# Side-chain substitutions in a minibinder against a bacterial regulatory protein

The target is a regulatory protein from the Terrabacteria group.

Target sequence: MMIKEENTVDVRPFAFAMSLIEGKWNMYILFWLWKREVMRYGELKRELGKITHKMLSTQLKHLENNNLIVRKEYPQVPPKVEYFLSPKGLTLMPVLESLCAWGKEHTTDKQQEETAAPSSQEKGTRFS

Starting binder sequence: SPEAERLRRRIRELEKLLAILAAELVEMIETGKLSPEEIRSTIEKMKKAIQERMRAKRELAALQ

The two are predicted to dock like this:
Amino acid sequence: MMIKEENTVDVRPFAFAMSLIEGKWNMYILFWLWKREVMRYGELKRELGKITHKMLSTQLKHLENNNLIVRKEYPQVPPKVEYFLSPKGLTLMPVLESLCAWGKEHTTDKQQEETAAPSSQEKGTRFS
Amino acid sequence: SPEAERLRRRIRELEKLLAILAAELVEMIETGKLSPEEIRSTIEKMKKAIQERMRAKRELAALQ
Repeated sequence: MMIKEENTVDVRPFAFAMSLIEGKWNMYILFWLWKREVMRYGELKRELGKITHKMLSTQLKHLENNNLIVRKEYPQVPPKVEYFLSPKGLTLMPVLESLCAWGKEHTTDKQQEETAAPSSQEKGTRFS
Repeated sequence: SPEAERLRRRIRELEKLLAILAAELVEMIETGKLSPEEIRSTIEKMKKAIQERMRAKRELAALQ
């Protein structure tokens, strides 16, 4: 009988997946690279707005170490560095899109307003 | 149903295509013989295939 497997739940895969996306900036970086395909550091910095250089550099290294993005330096003068999603990163994006869709379905307009930026004069940190 | 079979076949085709494109992207990354244009083109193809596969899966779920 196929239901005789042990009644244990292994949450380590879930914990791993959450570690990839936890933190304010990781999801925004992934979605921008999904949208634009290939971006330079300065382009990411401008699109993310308030992120500091130190924070962006740290988050990009984290994503690179987890094989979600690729950092490619081209030998030219001046040097060009570009970022793009790896195959692993590309396959993660439908999962993140489904999570976003679930969030839209299960929030009210009031809840969405409460999570939005406090001023319409500032660039939002969310894109669609 | 014939519609469900077409969708399942399309999903399998897209999965095979994604495996090929992923292998090509990995090879470009590992060999270092990359042009930005080739990387962007491969990523664009993968993105489109991923999006089409997701749509096909949703359509299939709606039939069942």

Every structure and every effect on binding described here is computed, not measured.

## Round 1: I43V

The binder's I43, on helix 2, rests against the target's E37 and F84. What does trimming it to valine do?

Predicted binding is essentially unchanged, so the starting design remains the incumbent. V43 touches the same residues, suggesting that the extra methyl group is dispensable.

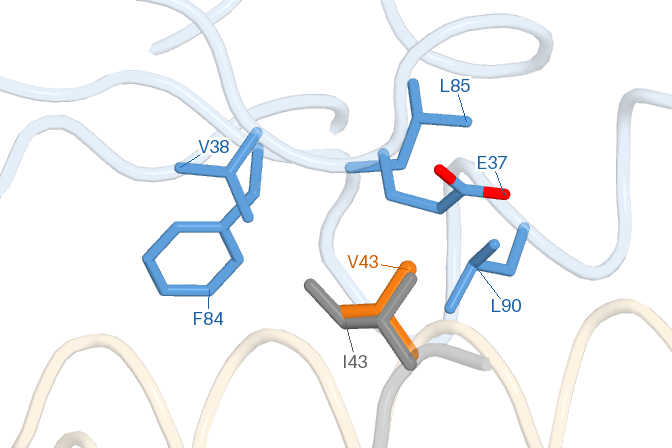
I43V is shown with the old side chain in gray, the new one in orange, and target residues including E37 and F84 in blue. Here and below, any dashes link polar atoms that lie close in one sampled model; the text goes by what most predictions agree on, which may be fewer bonds.

## Round 2: P36Y

Early in helix 2, the binder's P36 lies against the target's Y74. How does tyrosine fare there?

It is predicted to weaken binding greatly and is dropped. The variant cannot be placed reliably on the target, perhaps because the large ring lacks room.

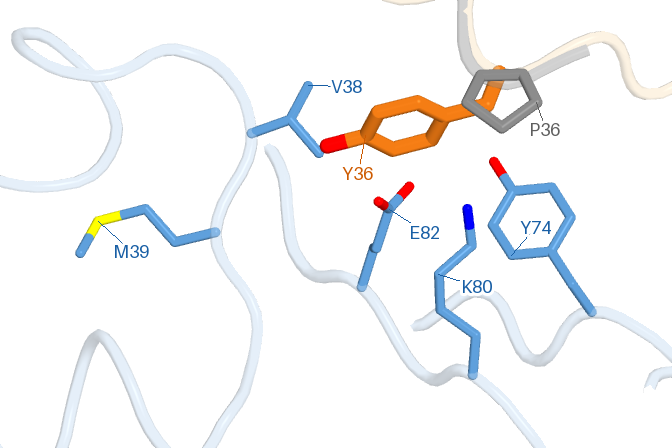
P36Y is overlaid on the earlier pose, near target Y74, K80 and E82.

## Round 3: G32Y

G32, in the binder's loop, only grazes the target's K72. What happens when it becomes tyrosine?

This substitution is predicted to impair binding severely. No dependable complex emerges, so contacts cannot explain the loss.

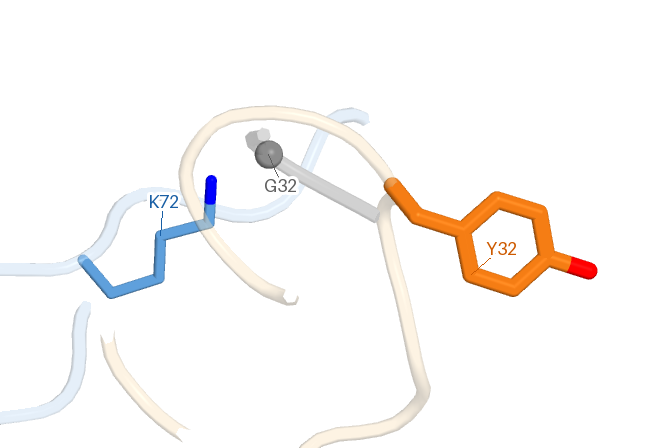
G32Y is superimposed on the earlier pose, beside target K72.

## Round 4: E44K

On helix 2, the binder's E44 touches the target's E37, placing like charges together. What follows from a switch to lysine?

The switch is predicted to strengthen binding, and this variant becomes the incumbent. K44 still touches E37 without forming a salt bridge, so relief of repulsion is the likely benefit.

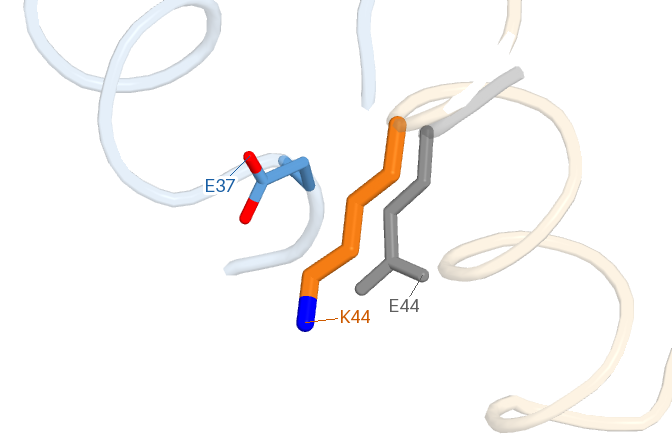
E44K is shown beside target E37.

## Round 5: K47M

The binder's K47, on helix 2, leans on the target's W34, hydrogen-bonds to the backbone of W34 and K35, and forms a salt bridge with E37. Can methionine stand in?

Methionine is predicted to weaken binding sharply, and the binder's placement becomes uncertain. It has similar reach but lacks the charged amino group, which probably anchors this site.

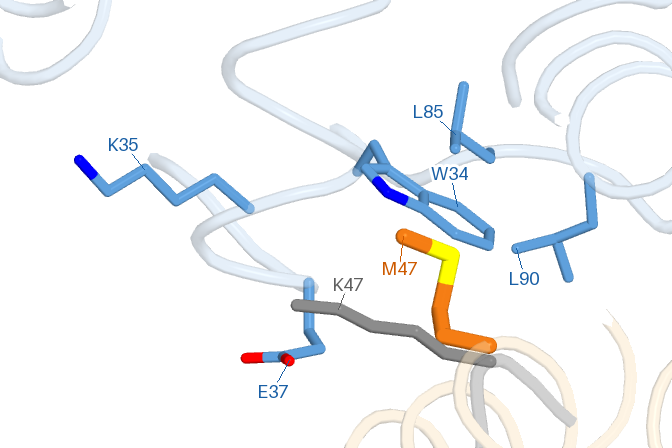
K47M is overlaid on the earlier pose, near target W34, K35 and E37.

## Round 6: I29W

I29, on the binder's helix 1, sits against the target's V70 and F84. How does tryptophan compare?

It is predicted to impair binding, so isoleucine stays. W29 keeps both contacts and also reaches the target's S86 and P87. The added contacts do not explain the loss, though the ring may fit awkwardly.

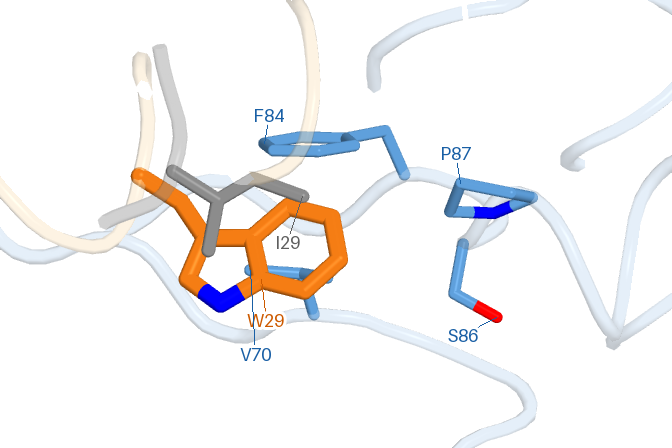
I29W appears with target V70, F84, S86 and P87.

## Round 7: I39F

The binder's I39, on helix 2, meets the target's F84. What comes of offering that ring a second phenylalanine?

The substitution is predicted to weaken binding greatly. No trustworthy arrangement is found, and crowding is one possible cause.

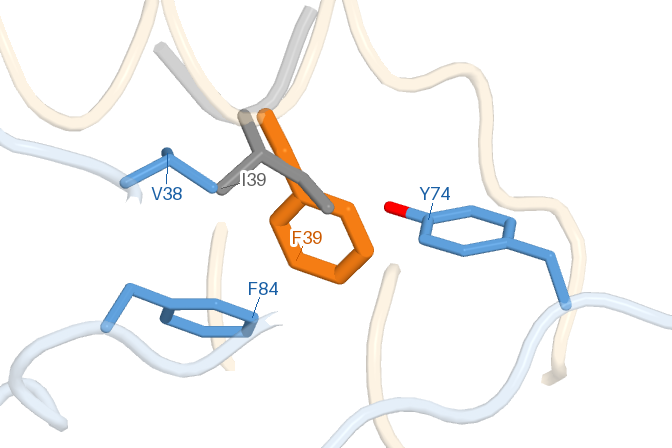
I39F is shown among target V38, Y74 and F84.

## Round 8: K47V

The binder's K47 still engages the target's W34, K35 and E37. What is the effect of valine?

Valine is predicted to impair binding severely, leaving the binding mode unresolved. A short, nonpolar side chain presumably cannot replace lysine's polar bonds.

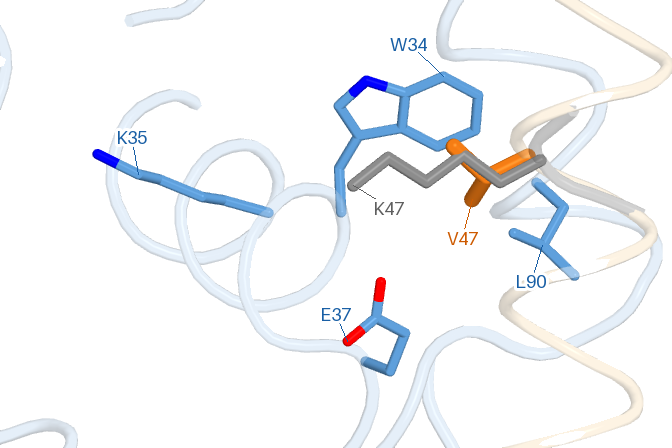
K47V is laid onto the earlier pose, beside target W34, K35 and E37.

## Round 9: R40E

In the incumbent, R40 on helix 2 touches the target's V38 and hydrogen-bonds to its backbone. What does reversing its charge do?

The reversal is predicted to weaken binding and is set aside. E40 still touches V38, but it loses the hydrogen bond and brings negative charge near the target's E37. Both changes probably contribute.

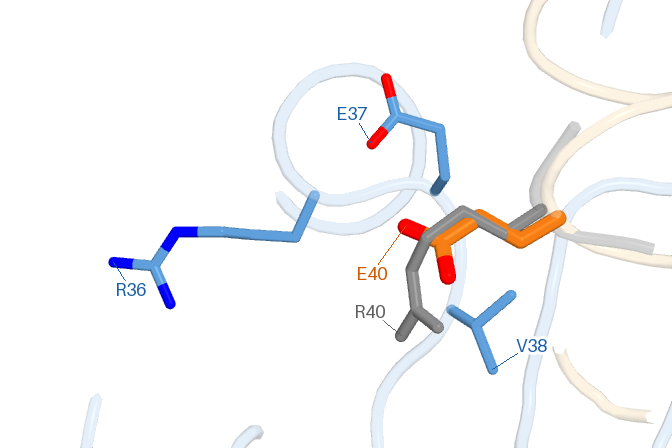
R40E appears with target R36, E37 and V38.

## Round 10: P36N

The binder's P36 now rests against the target's Y74 and E82. Does asparagine change the picture?

Predicted binding stays about level, and the incumbent stands. N36 hydrogen-bonds to E82, which may just offset the lost proline packing.

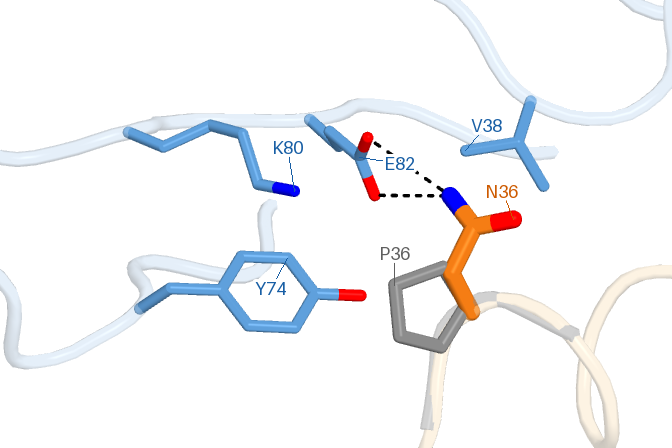
P36N is shown near target Y74, K80 and E82.

## Round 11: G32E

The binder's loop residue G32 makes only glancing contact with the target's K72. What if it becomes glutamate?

No appreciable change in binding is predicted, so glycine stays. E32 merely brushes K72 without a salt bridge, while the binder's I43 loses a contact with the target's L90. Glycine is apparently not essential here, so tyrosine's bulk may have been the problem in round 3.

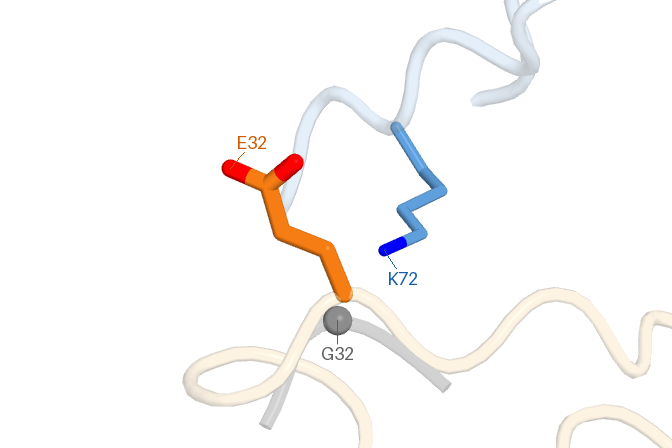
G32E appears beside target K72.

## Round 12: K47D

The binder's K47 pairs with the target's E37 and bonds to the backbone of W34 and K35. How does aspartate fare?

It is predicted to weaken binding drastically, with no reliable placement of the binder. A carboxylate would likely repel E37 and cannot donate hydrogen bonds to backbone carbonyls.

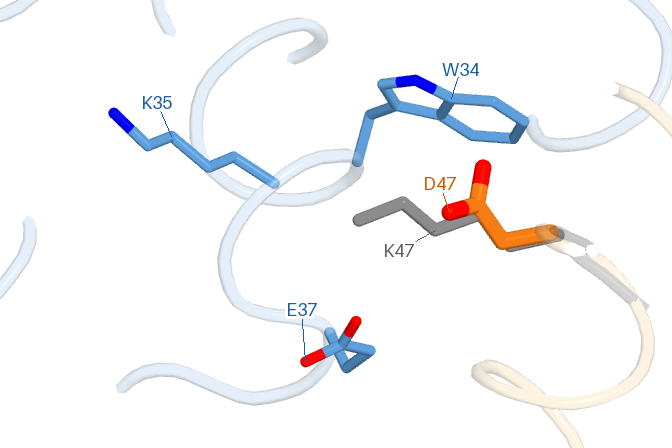
K47D is overlaid on the earlier pose, with target W34, K35 and E37.

## Round 13: P36S

The binder's P36 contacts the target's Y74 and E82. What does serine do in its place?

Serine is predicted to improve binding and joins E44K in the incumbent. S36 hydrogen-bonds to the target's K80 and E82. Its small hydroxyl seems to suit this polar patch better than asparagine's amide or tyrosine's ring.

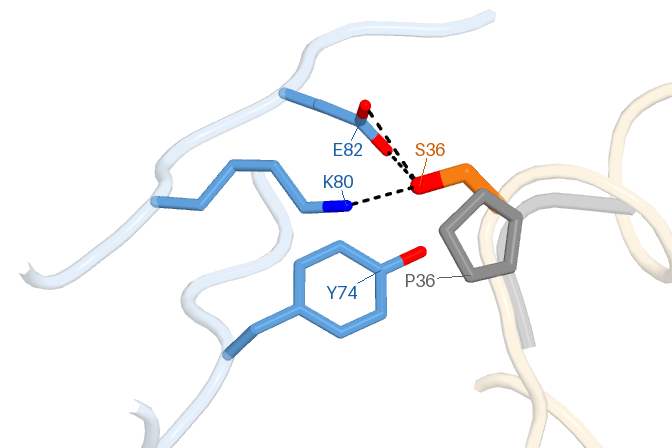
P36S is shown with target Y74, K80 and E82.

## Round 14: I43R

The binder's I43 nestles against the target's E37, F84 and L90. How does arginine suit these mixed surroundings?

The substitution is predicted to impair binding greatly. R43 hydrogen-bonds to the backbone of the target's E37 and L85 but leaves L90, and the binder's S36 loses its bond to E82. Placing a long, charged side chain against a largely hydrophobic patch probably costs more than the new bonds return.

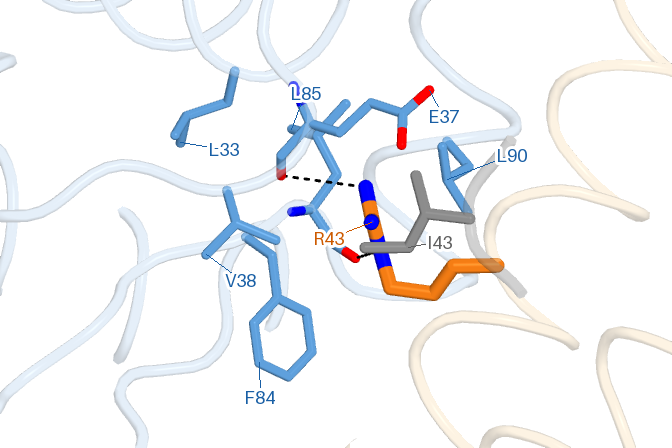
I43R appears among target E37, F84, L85 and L90.

## Round 15: L34A

L34, in the binder's loop, scarcely reaches the target's K72 and Y74. What results from shortening it to alanine?

Alanine is predicted to strengthen binding and is carried forward. The A34 backbone hydrogen-bonds to K72, the binder's S36 backbone bonds to Y74, and its K47 regains a bond to the target's K35 backbone. A smaller side chain may let the loop settle closer.

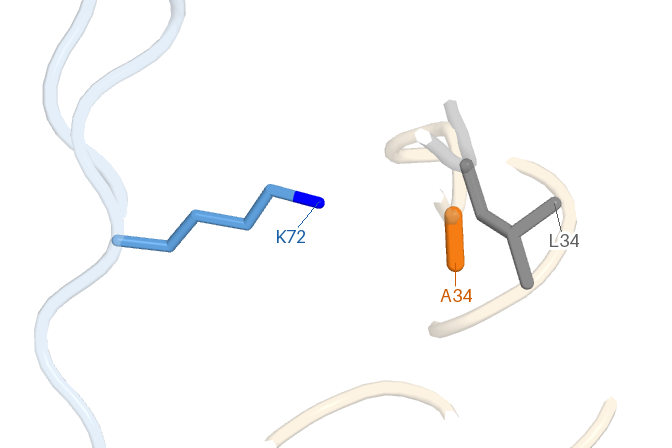
L34A is shown beside target K72.

## Round 16: K47L

Besides making its polar bonds, the binder's K47 lies against the target's W34 and E37. Can leucine take over?

Leucine is predicted to weaken binding severely, and no convincing complex results. As with methionine and valine, nonpolar contact alone appears insufficient.

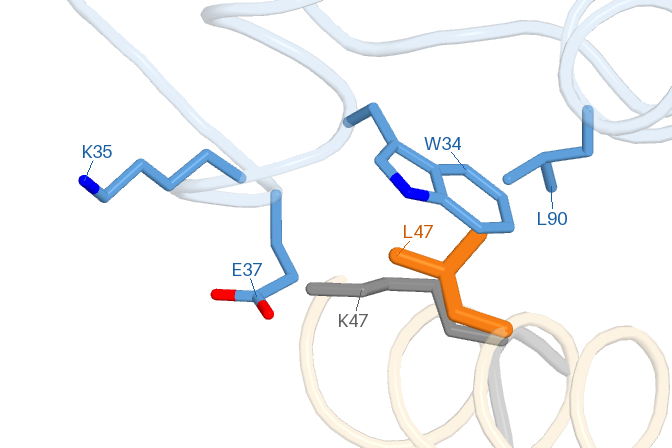
K47L is superimposed on the earlier pose, near target W34, K35 and E37.

## Round 17: S36P

The binder's S36 now hydrogen-bonds to the target's Y74, K80 and E82. With alanine in the loop, what does restoring proline do?

Going back is predicted to impair binding, so serine stays. P36 rests against Y74 but makes none of those bonds, likely because it has neither a hydroxyl nor a backbone NH.

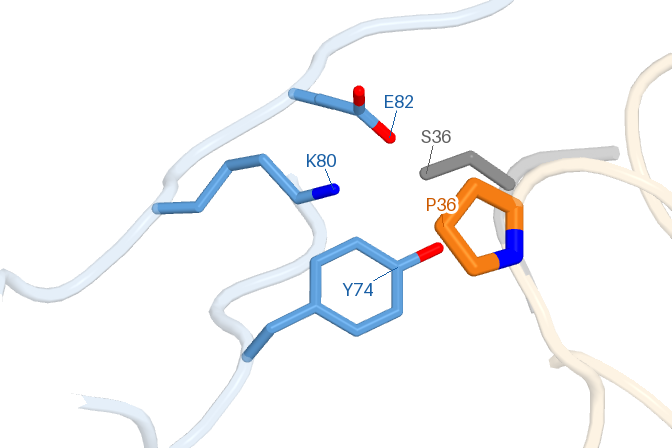
S36P appears with target Y74, K80 and E82.

## Round 18: I43Y

The binder's I43 still contacts the target's E37, F84 and L90. What happens with tyrosine?

Tyrosine is predicted to weaken binding greatly. Y43 keeps those contacts, reaches the target's L85 and hydrogen-bonds to its L33 backbone. However, the binder's A34 and R40 lose their bonds to the target's K72 and V38, suggesting that the ring displaces other parts of the interface.

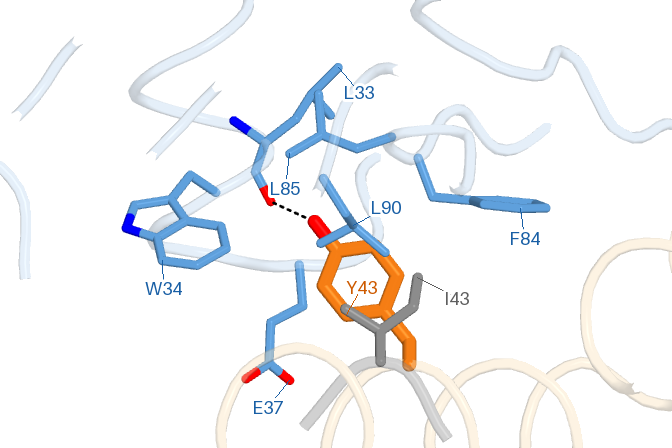
I43Y is shown among target L33, E37, F84, L85 and L90.

## Round 19: K47R

The binder's K47 holds the target's E37 and the backbone of W34 and K35. Can arginine fill this role?

Binding is predicted to remain much the same, and the incumbent keeps lysine. R47 retains the salt bridge and the interactions with W34, though not the bond to K35. Positive charge on a long side chain appears to be what matters.

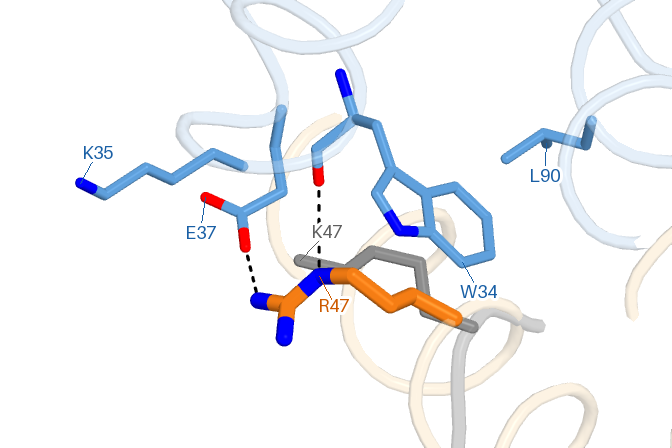
K47R appears with target W34, K35 and E37.

## What the predictions favor

The best design overall carries L34A/P36S/E44K. Together these substitutions are predicted to strengthen binding greatly over the start, and the interface is modelled with confidence.

Final binder sequence: SPEAERLRRRIRELEKLLAILAAELVEMIETGKASSEEIRSTIKKMKKAIQERMRAKRELAALQ

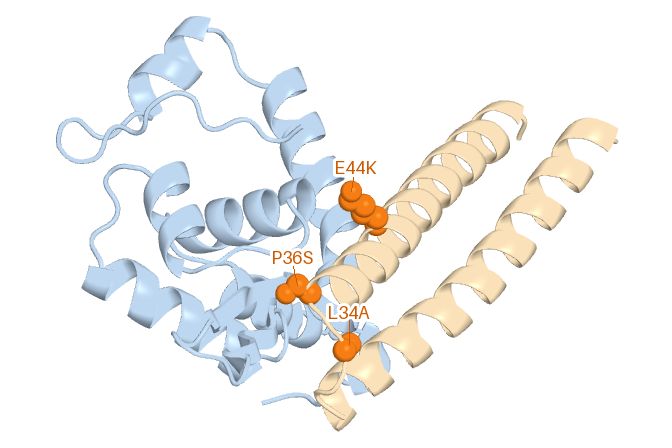
The final complex is shown with the target in pale blue, the binder in pale orange, and the L34A/P36S/E44K side chains as orange spheres.

Helix 2 carries most of the modelled interface. Around the target's E37, the predictions favor positive charge on the binder: lysine or arginine at 47, arginine over glutamate at 40, and lysine over glutamate at 44. Toward the target's K72, Y74, K80 and E82, they favor small residues that allow hydrogen bonding, namely alanine at binder position 34 and serine at 36.

Around the target's F84, they favor compact aliphatic side chains, with isoleucine at binder positions 29 and 39 and isoleucine or valine at 43. The binder's L25, M46, I50, Q51 and M54 cover the target's W34, P87, L90 and P94, but their preferences are untested.

The predictions argue against acidic residues near the target's E37, nonpolar residues at binder position 47, arginine at 43, and the bulky aromatics tried at 29, 32, 36, 39 and 43, even where those add contacts.